Interviewer: The target is a bacterial DUF2922 domain-containing protein: MFMVIIKWKDGTSSSMNLSIQHAPANPTEEDFKDLLTMTKAVVDTALNDGSFPGRSKKDLDTIEIITTSAN

The starting antibody Fv, numbered sequentially along each chain, is: VH: EVQLVESGGGLVQPGGSLRLSCAASGFTLILYHMHWVRQAPGKGLEWVAYIFPFLGRTSYADSVKGRFTISADTSKNTAYLQMNSLRAEDTAVYYCARSDIYLLPDDDDYLVTGFGYWGQGTLVTVSS VL: DIQMTQSPSSLSASVGDRVTITCRASQSISSELAWYQQKPGKAPKLLIYSATTLQSGVPSRFSGSRSGTDFTLTISSLQPEDFATYYCQQYDSVPYTFGQGTKVEIK

Backbone model:
Amino acid sequence: MFMVIIKWKDGTSSSMNLSIQHAPANPTEEDFKDLLTMTKAVVDTALNDGSFPGRSKKDLDTIEIITTSAN
Amino acid sequence: EVQLVESGGGLVQPGGSLRLSCAASGFTLILYHMHWVRQAPGKGLEWVAYIFPFLGRTSYADSVKGRFTISADTSKNTAYLQMNSLRAEDTAVYYCARSDIYLLPDDDDYLVTGFGYWGQGTLVTVSS
Amino acid sequence: DIQMTQSPSSLSASVGDRVTITCRASQSISSELAWYQQKPGKAPKLLIYSATTLQSGVPSRFSGSRSGTDFTLTISSLQPEDFATYYCQQYDSVPYTFGQGTKVEIK
Repeated sequence: MFMVIIKWKDGTSSSMNLSIQHAPANPTEEDFKDLLTMTKAVVDTALNDGSFPGRSKKDLDTIEIITTSAN
Repeated sequence: EVQLVESGGGLVQPGGSLRLSCAASGFTLILYHMHWVRQAPGKGLEWVAYIFPFLGRTSYADSVKGRFTISADTSKNTAYLQMNSLRAEDTAVYYCARSDIYLLPDDDDYLVTGFGYWGQGTLVTVSS
Repeated sequence: DIQMTQSPSSLSASVGDRVTITCRASQSISSELAWYQQKPGKAPKLLIYSATTLQSGVPSRFSGSRSGTDFTLTISSLQPEDFATYYCQQYDSVPYTFGQGTKVEIK
């Protein structure tokens, strides 16, 4: 399961889930690039939807993709 | 809390082998670059190898190519350094370290960071 | 391989001094340069990455700058806990090479 960690310019962080449940069994360079592209699109949509109250794209420092244990 | 714990160091004769482990906790290592960095007694830092477990991509310093193999077991959340054909000049404290991949909000590219997290190190001594 | 030439190799300074350490890359590394602090018996600690970006939790008296292939680490007002060895490292291309280190000692 993939998650996104959003780091804000004020040093705080937020997180959100991605729709992708699992990595491919043998991921390729293209699969990694697709993951990055989709992650940017999902975060952009979430900022525009107000999923992070009081935040806009100008507050965004970096985006990180992580995996979590199954829950 | 992010932690890295190295193990497997010890005394070994020239030509011998050791396997170092880097157990990760507080994060899942698959989407991070995991590095080994060594430091000979009284000397500076030398980068040894990295792995990006998501792709299985690896790279090695010339001084260890063909002798050392970096690997990762994502089910155990652990990176390894298999060291074969050990030499006296391989004597060092071996650190594992993590560097991160960050996406930039308006960029087509991504940022790879410096090594933000380090283990405590494990000593390897190669001596007759 | 990219050579990282660090200077000086050592310096003596007093608490409150402004300290500058330089690092020169043998070829362009863009801004893919990190600075580390290391105290005896301890692992290195990341201070700065991307030449100028301060790592989270690092005091603001540390700063980095770049001019072409020349990079600097500046400590604006040296504190007692800043006596250590400092390393630069390029991570533009493998092998990711370190400078030879700069030992900062109490005067």

Designer: Every structure and effect on binding here is computed rather than measured.

Interviewer: Consider VH Phe54Gln/Leu104Ile. Does it raise, lower or preserve predicted binding?

Designer: It lowers predicted binding sharply. VH Phe54, in CDR-H2, rests against target Phe2, Pro27 and Phe32, while VH Leu104, in CDR-H3, only grazes target Lys40 and Thr62. The mutant has no reliable placement. Polar glutamine probably suits that oily patch poorly, but the two changes can't be separated.

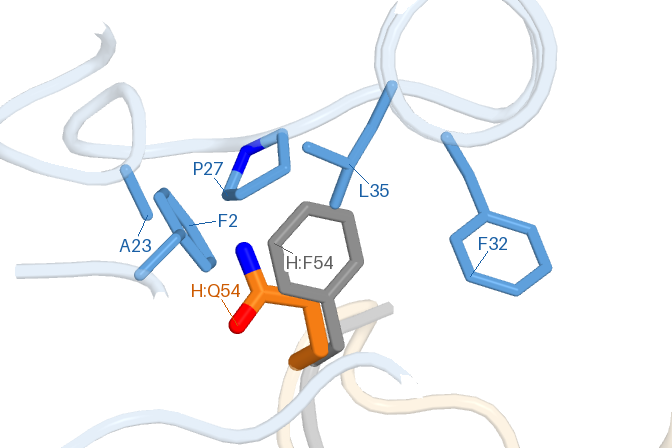
VH Phe54Gln, overlaid on the earlier pose near target Phe2, Pro27 and Phe32, with the old side chain gray, the new orange and the target blue. Dashes in these pictures mark polar contacts in a single prediction; the discussion ignores those that don't recur across predictions.

Interviewer: Which direction does modelled binding move with VH Leu55Tyr?

Designer: Upward, in the prediction, making this the running best. The CDR-H2 tyrosine keeps leucine's contacts with target Thr28, Glu29 and Phe32, though not Pro27. VH Leu31 also gains target Phe32, and VH Phe54 gains target Asp31. A ring with a hydroxyl may suit this partly polar surface.

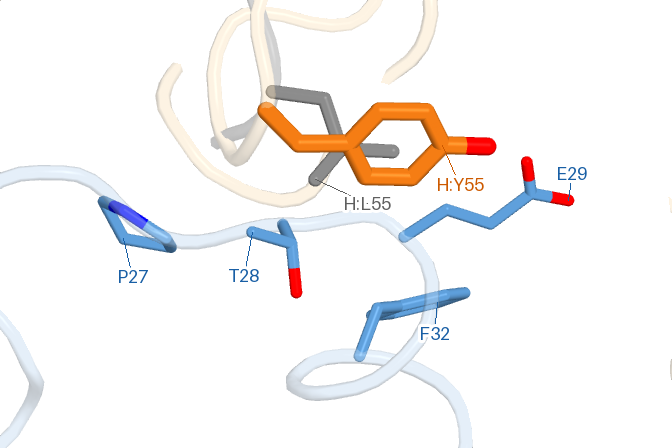
VH Leu55Tyr beside target Pro27, Thr28, Glu29 and Phe32.

Interviewer: Relative to the running best, would VH Tyr55Arg be expected to raise or lower binding?

Designer: Lower it greatly, most likely. Tyrosine's packing against target Thr28, Glu29 and Phe32 gives way to an uncertain pose. Arginine could in principle pair with that glutamate, but the site seems to prefer a less polar side chain.

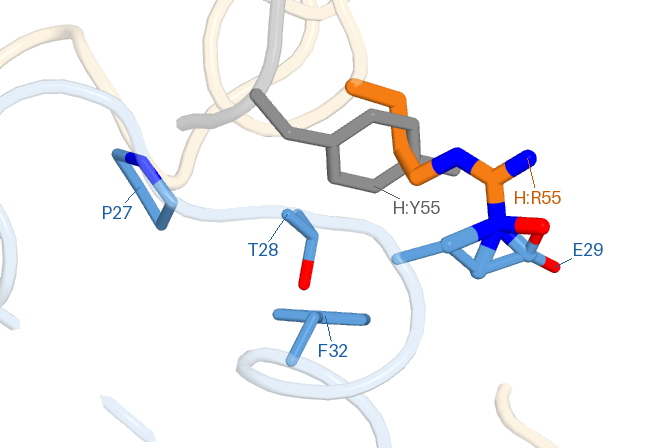
VH Tyr55Arg with target Thr28, Glu29 and Phe32.

Interviewer: How is the computed thermodynamic favourability of binding affected by VH Tyr55Leu/Asp100Glu?

Designer: It is predicted to fall steeply. Leucine touches the same target residues as tyrosine, though VH Phe54 loses target Asp31. In CDR-H3, VH Asp100 sits near the like-charged target Glu64, which the new glutamate only brushes. These small shifts don't explain so large a drop.

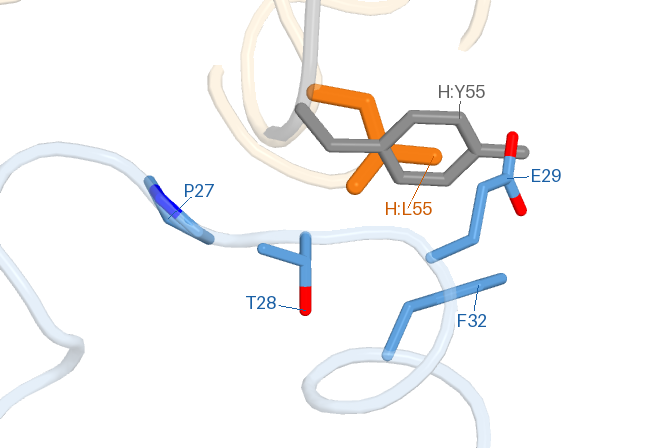
VH Tyr55Leu near target Thr28, Glu29 and Phe32.

Interviewer: Consider VH Ile101Arg/Leu103Phe. What happens to predicted binding?

Designer: It drops. VH Ile101 packs against target Phe32, whereas arginine merely skims target Glu64. VH Phe103 keeps leucine's contacts with target Leu36, Thr39, Lys40, Ile63 and Ile65. At target Lys40, VH Asp108 gains a salt bridge and VH Leu104 loses a hydrogen bond. Lost nonpolar packing or the bulkier ring could be responsible.

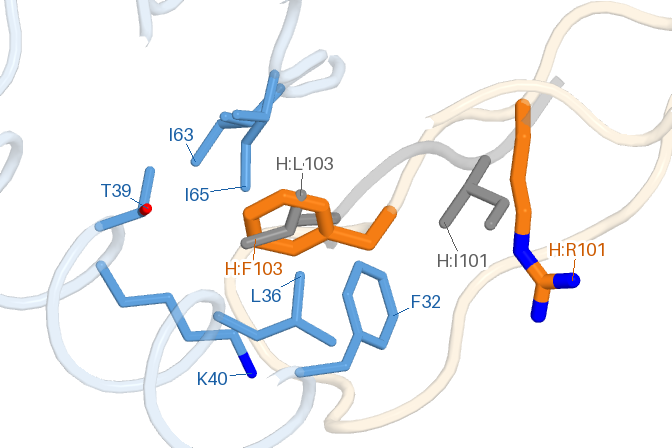
VH Ile101Arg/Leu103Phe among target Phe32, Leu36, Thr39, Lys40, Ile63 and Ile65.

Interviewer: Which way does predicted binding move with VH Ile30Phe/Tyr102Lys?

Designer: Upward, as modelled, and both changes join the running best. In CDR-H1, phenylalanine keeps target Thr67 and adds Ala23. VH Lys102 keeps tyrosine's packing along target Thr62 and Glu64 and forms a salt bridge with that glutamate, which loses its hydrogen bond to VH Tyr32. Pairing opposite charges plausibly helps, but the larger ring may too.

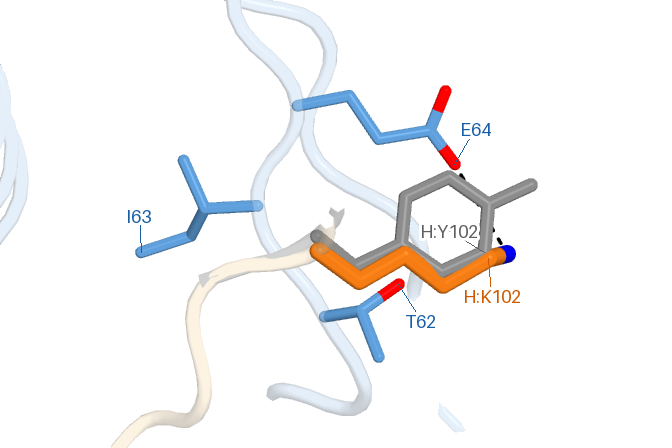
VH Tyr102Lys alongside target Thr62, Ile63 and Glu64.

Interviewer: Would VH Leu103Ile be expected to raise or lower binding?

Designer: Neither; it would likely stay about level, so leucine remains. Isoleucine meets the same target residues and keeps the backbone hydrogen bond to target Ile63. Similar size and hydrophobicity presumably make the two interchangeable here.

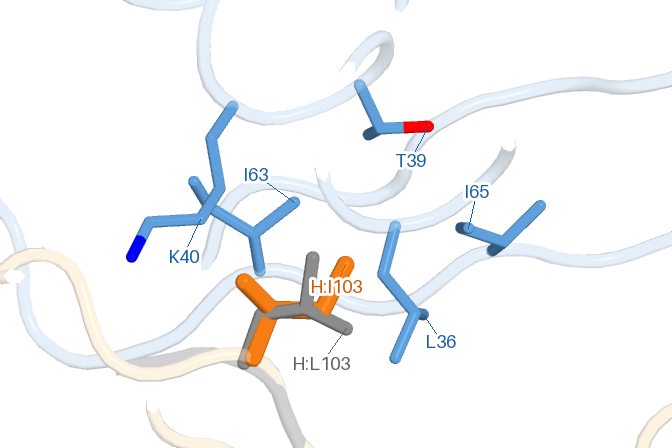
VH Leu103Ile among target Leu36, Thr39, Lys40, Ile63 and Ile65.

Interviewer: How does VH Gly114Phe affect the modelled favourability of binding?

Designer: It goes far down in the prediction. Neither residue at this CDR-H3 position makes steady contact with the target, yet the loop's bonds to target Lys40 and Lys57 rearrange. Glycine may allow a loop shape that a bulky ring disturbs.

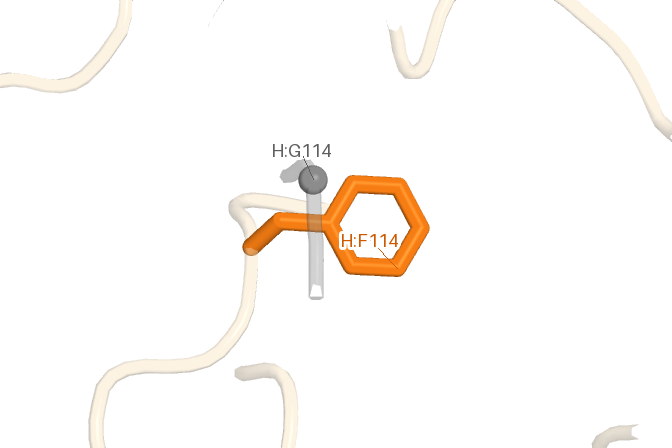
VH Gly114Phe, with no target residue close enough to be drawn.

Interviewer: Consider VH Phe54Met/Lys102Ile. Is computed binding raised, lowered or preserved?

Designer: Lowered heavily, according to the prediction. VH Phe54 lies against target Pro27, Asp31, Phe32 and Leu35, and VH Lys102 pairs with target Glu64. With both ring and charge removed, no dependable pose emerges. Either loss could matter.

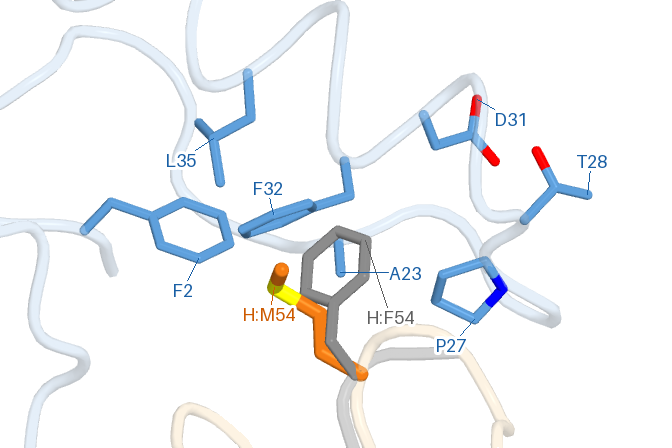
VH Phe54Met, overlaid on the earlier pose near target Pro27, Asp31, Phe32 and Leu35.

Interviewer: Where does modelled binding go with VH Leu31Met?

Designer: Nowhere much; the prediction stays flat and leucine is kept. This CDR-H1 methionine holds target Phe32, Ile65 and Ile66 but gives up Phe2 and Thr67. VH Phe54 picks up target Phe2, perhaps compensating.

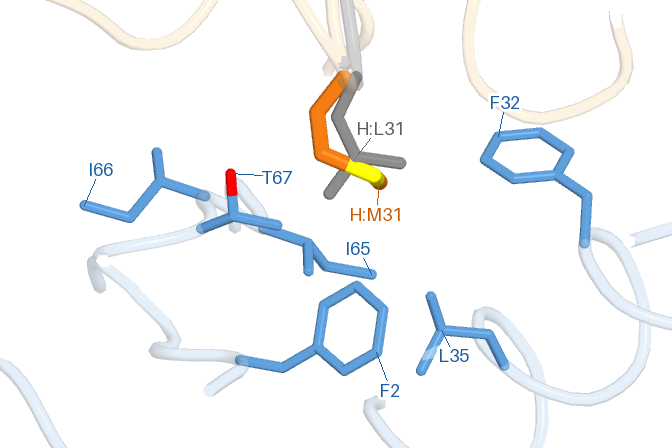
VH Leu31Met with target Phe2, Phe32, Ile65, Ile66 and Thr67.

Interviewer: Against the running best, would VH Leu31Ile/Phe54Met be predicted to raise or lower binding?

Designer: Lower it by a lot, most likely. Both original residues press on target Phe32, and the mutant has no trustworthy pose. The earlier mutants replacing VH Phe54 behave the same way, suggesting the ring matters, although each carries a second change.

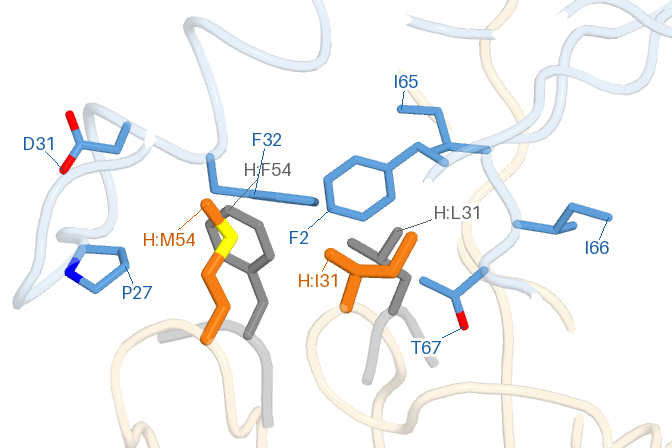
VH Leu31Ile/Phe54Met near target Phe2, Pro27, Phe32 and Ile65.

Interviewer: What does VH Leu29Asn do to the predicted favourability of binding?

Designer: It is computed to go up, giving a new running best. Leucine has no steady target contact, and asparagine only brushes target Glu64, Ile65 and Ile66. Its neighbours shift, though. VH Thr28 gains a backbone-to-backbone hydrogen bond with target Thr67, VH Phe30 trades target Ala23 for Phe2 and Leu35, and VH Leu31 releases target Phe2 and Ile65. I infer that CDR-H1 settles better along the target's strand.

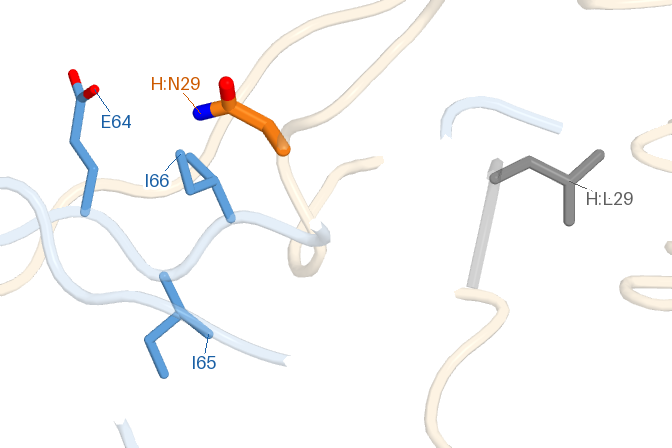
VH Leu29Asn near target Glu64, Ile65 and Ile66, with the old binder overlaid on the new pose.

Interviewer: Consider VH Asp107Ala. How does computed binding respond?

Designer: It is roughly preserved in the prediction, and aspartate stays. Both versions of this CDR-H3 residue only graze target Lys40, so the charge probably contributes little.

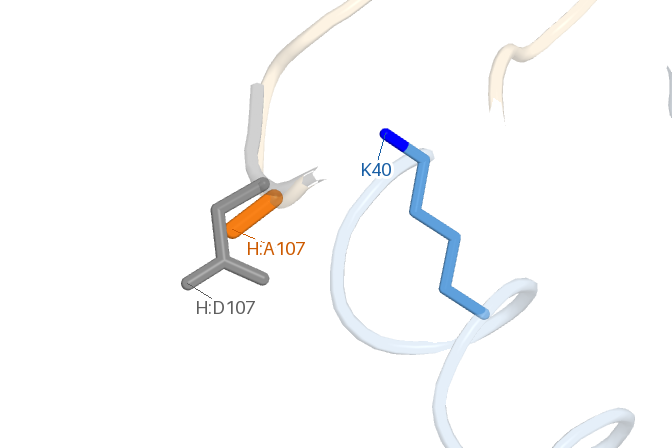
VH Asp107Ala beside target Lys40.

Interviewer: Which direction does modelled binding take with VH Tyr55Leu alone?

Designer: Neither; predicted binding stays about flat, and tyrosine is retained. Leucine trades target Phe32 for Pro27, VH Phe54 loses target Asp31, and VH Arg57 gains a salt bridge with target Glu29, which may offset the losses. Tyrosine's earlier advantage seems to depend on its surroundings.

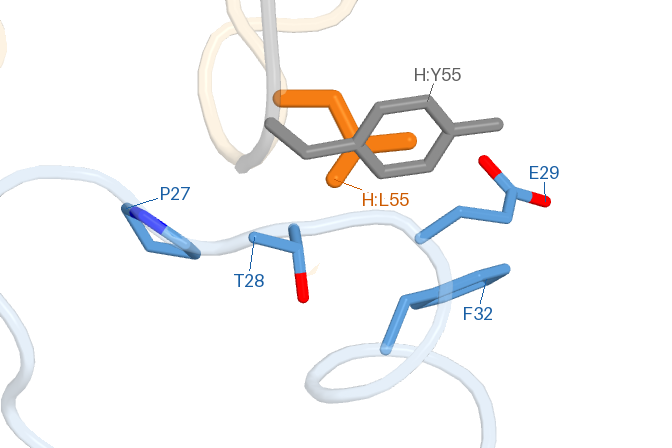
VH Tyr55Leu with target Pro27, Thr28, Glu29 and Phe32.

Interviewer: Is VH Asp109Gln predicted to raise or lower binding?

Designer: Neither, most likely, so it isn't carried forward. This CDR-H3 position hydrogen-bonds to target Lys40 through its backbone, which glutamine does just as aspartate does.

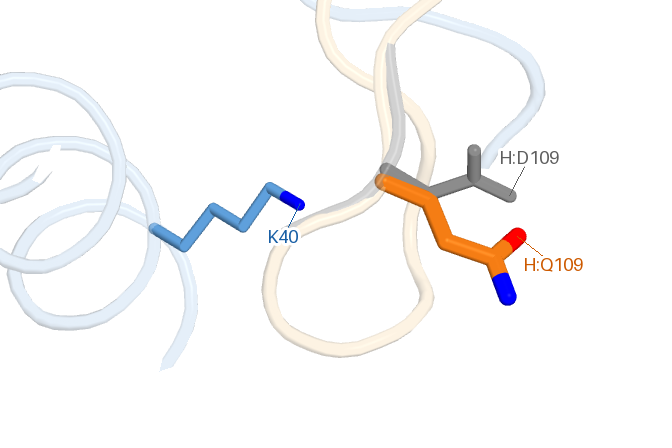
VH Asp109Gln next to target Lys40.

Interviewer: How is the computed favourability of binding affected by VH Leu103Glu?

Designer: It goes down, as modelled. Glutamate keeps the contacts with target Leu36, Thr39, Lys40 and Ile63, including the backbone bond. But burying a charge in a largely nonpolar pocket is probably costly, even beside a lysine. VH Lys102 also ends up near the like-charged target Lys7.

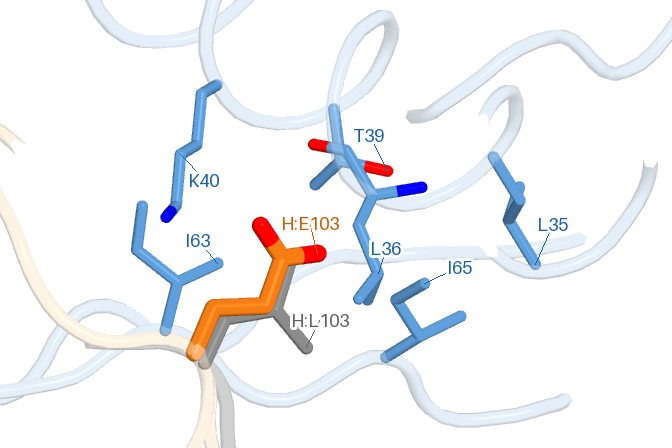
VH Leu103Glu among target Leu36, Thr39, Lys40 and Ile63.

Interviewer: Consider VH Phe30Ile/Tyr55Leu. Does it raise, lower or preserve modelled binding?

Designer: It lowers predicted binding. VH Ile30 keeps phenylalanine's backbone bond to target Ile65 but exchanges target Leu35 for Ile66, while VH Leu55 loses target Phe32. Since Tyr55Leu alone is about neutral on this running best, losing the ring at VH position 30 is the likelier cause.

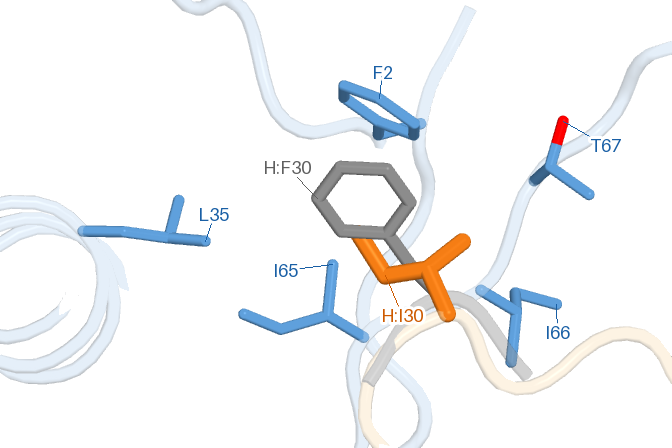
VH Phe30Ile with target Phe2, Leu35, Ile65, Ile66 and Thr67.

Interviewer: Which way does computed binding go with VH Leu103Ala?

Designer: Downward, in the prediction. Alanine keeps the backbone bond and packing with target Ile63 but no longer reaches target Leu36, Thr39 or Lys40. The pocket apparently needs filling as well.

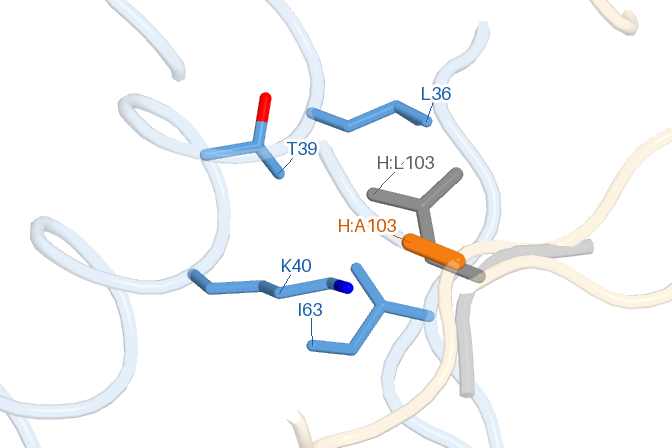
VH Leu103Ala near target Leu36, Thr39, Lys40 and Ile63.

Interviewer: Which design comes out best overall?

Designer: The one carrying VH Leu29Asn/Ile30Phe/Leu55Tyr/Tyr102Lys, with VL unchanged. It is predicted to bind far better than the start, with a confidently modelled interface.

Its sequence is: VH: EVQLVESGGGLVQPGGSLRLSCAASGFTNFLYHMHWVRQAPGKGLEWVAYIFPFYGRTSYADSVKGRFTISADTSKNTAYLQMNSLRAEDTAVYYCARSDIKLLPDDDDYLVTGFGYWGQGTLVTVSS VL: DIQMTQSPSSLSASVGDRVTITCRASQSISSELAWYQQKPGKAPKLLIYSATTLQSGVPSRFSGSRSGTDFTLTISSLQPEDFATYYCQQYDSVPYTFGQGTKVEIK

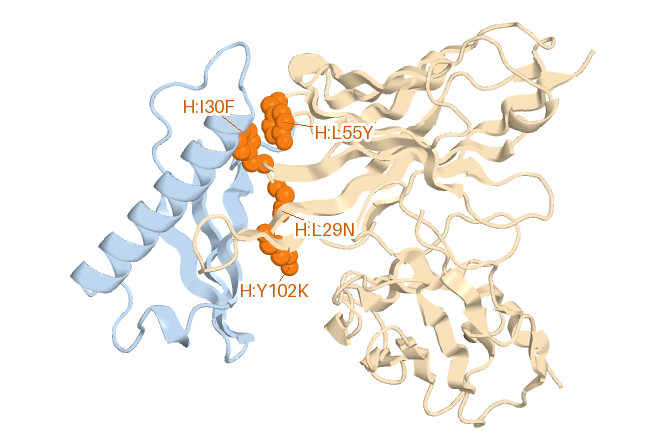
The final complex, with the target pale blue, the binder pale orange and side chains that differ from the start as orange spheres.

Interviewer: What does this target want from a binder?

Designer: The predictions favour hydrophobic cover around target Phe32 and Leu35, with phenylalanine at VH 30 and 54, leucine or methionine at VH 31, and tyrosine at VH 55, where leucine can serve in some settings. They favour backbone pairing from VH 103, 30 and 28 to target Ile63, Ile65 and Thr67, with VH Asn29 apparently helping to seat CDR-H1. VH 103 does best with leucine or isoleucine filling the pocket by target Leu36, and lysine at VH 102 complements target Glu64. The acids at VH 107 and 109 each look dispensable.

The predictions argue against arginine at VH 55, glutamate or alanine at VH 103, bulk at VH Gly114 and, less certainly, any replacement of VH Phe54.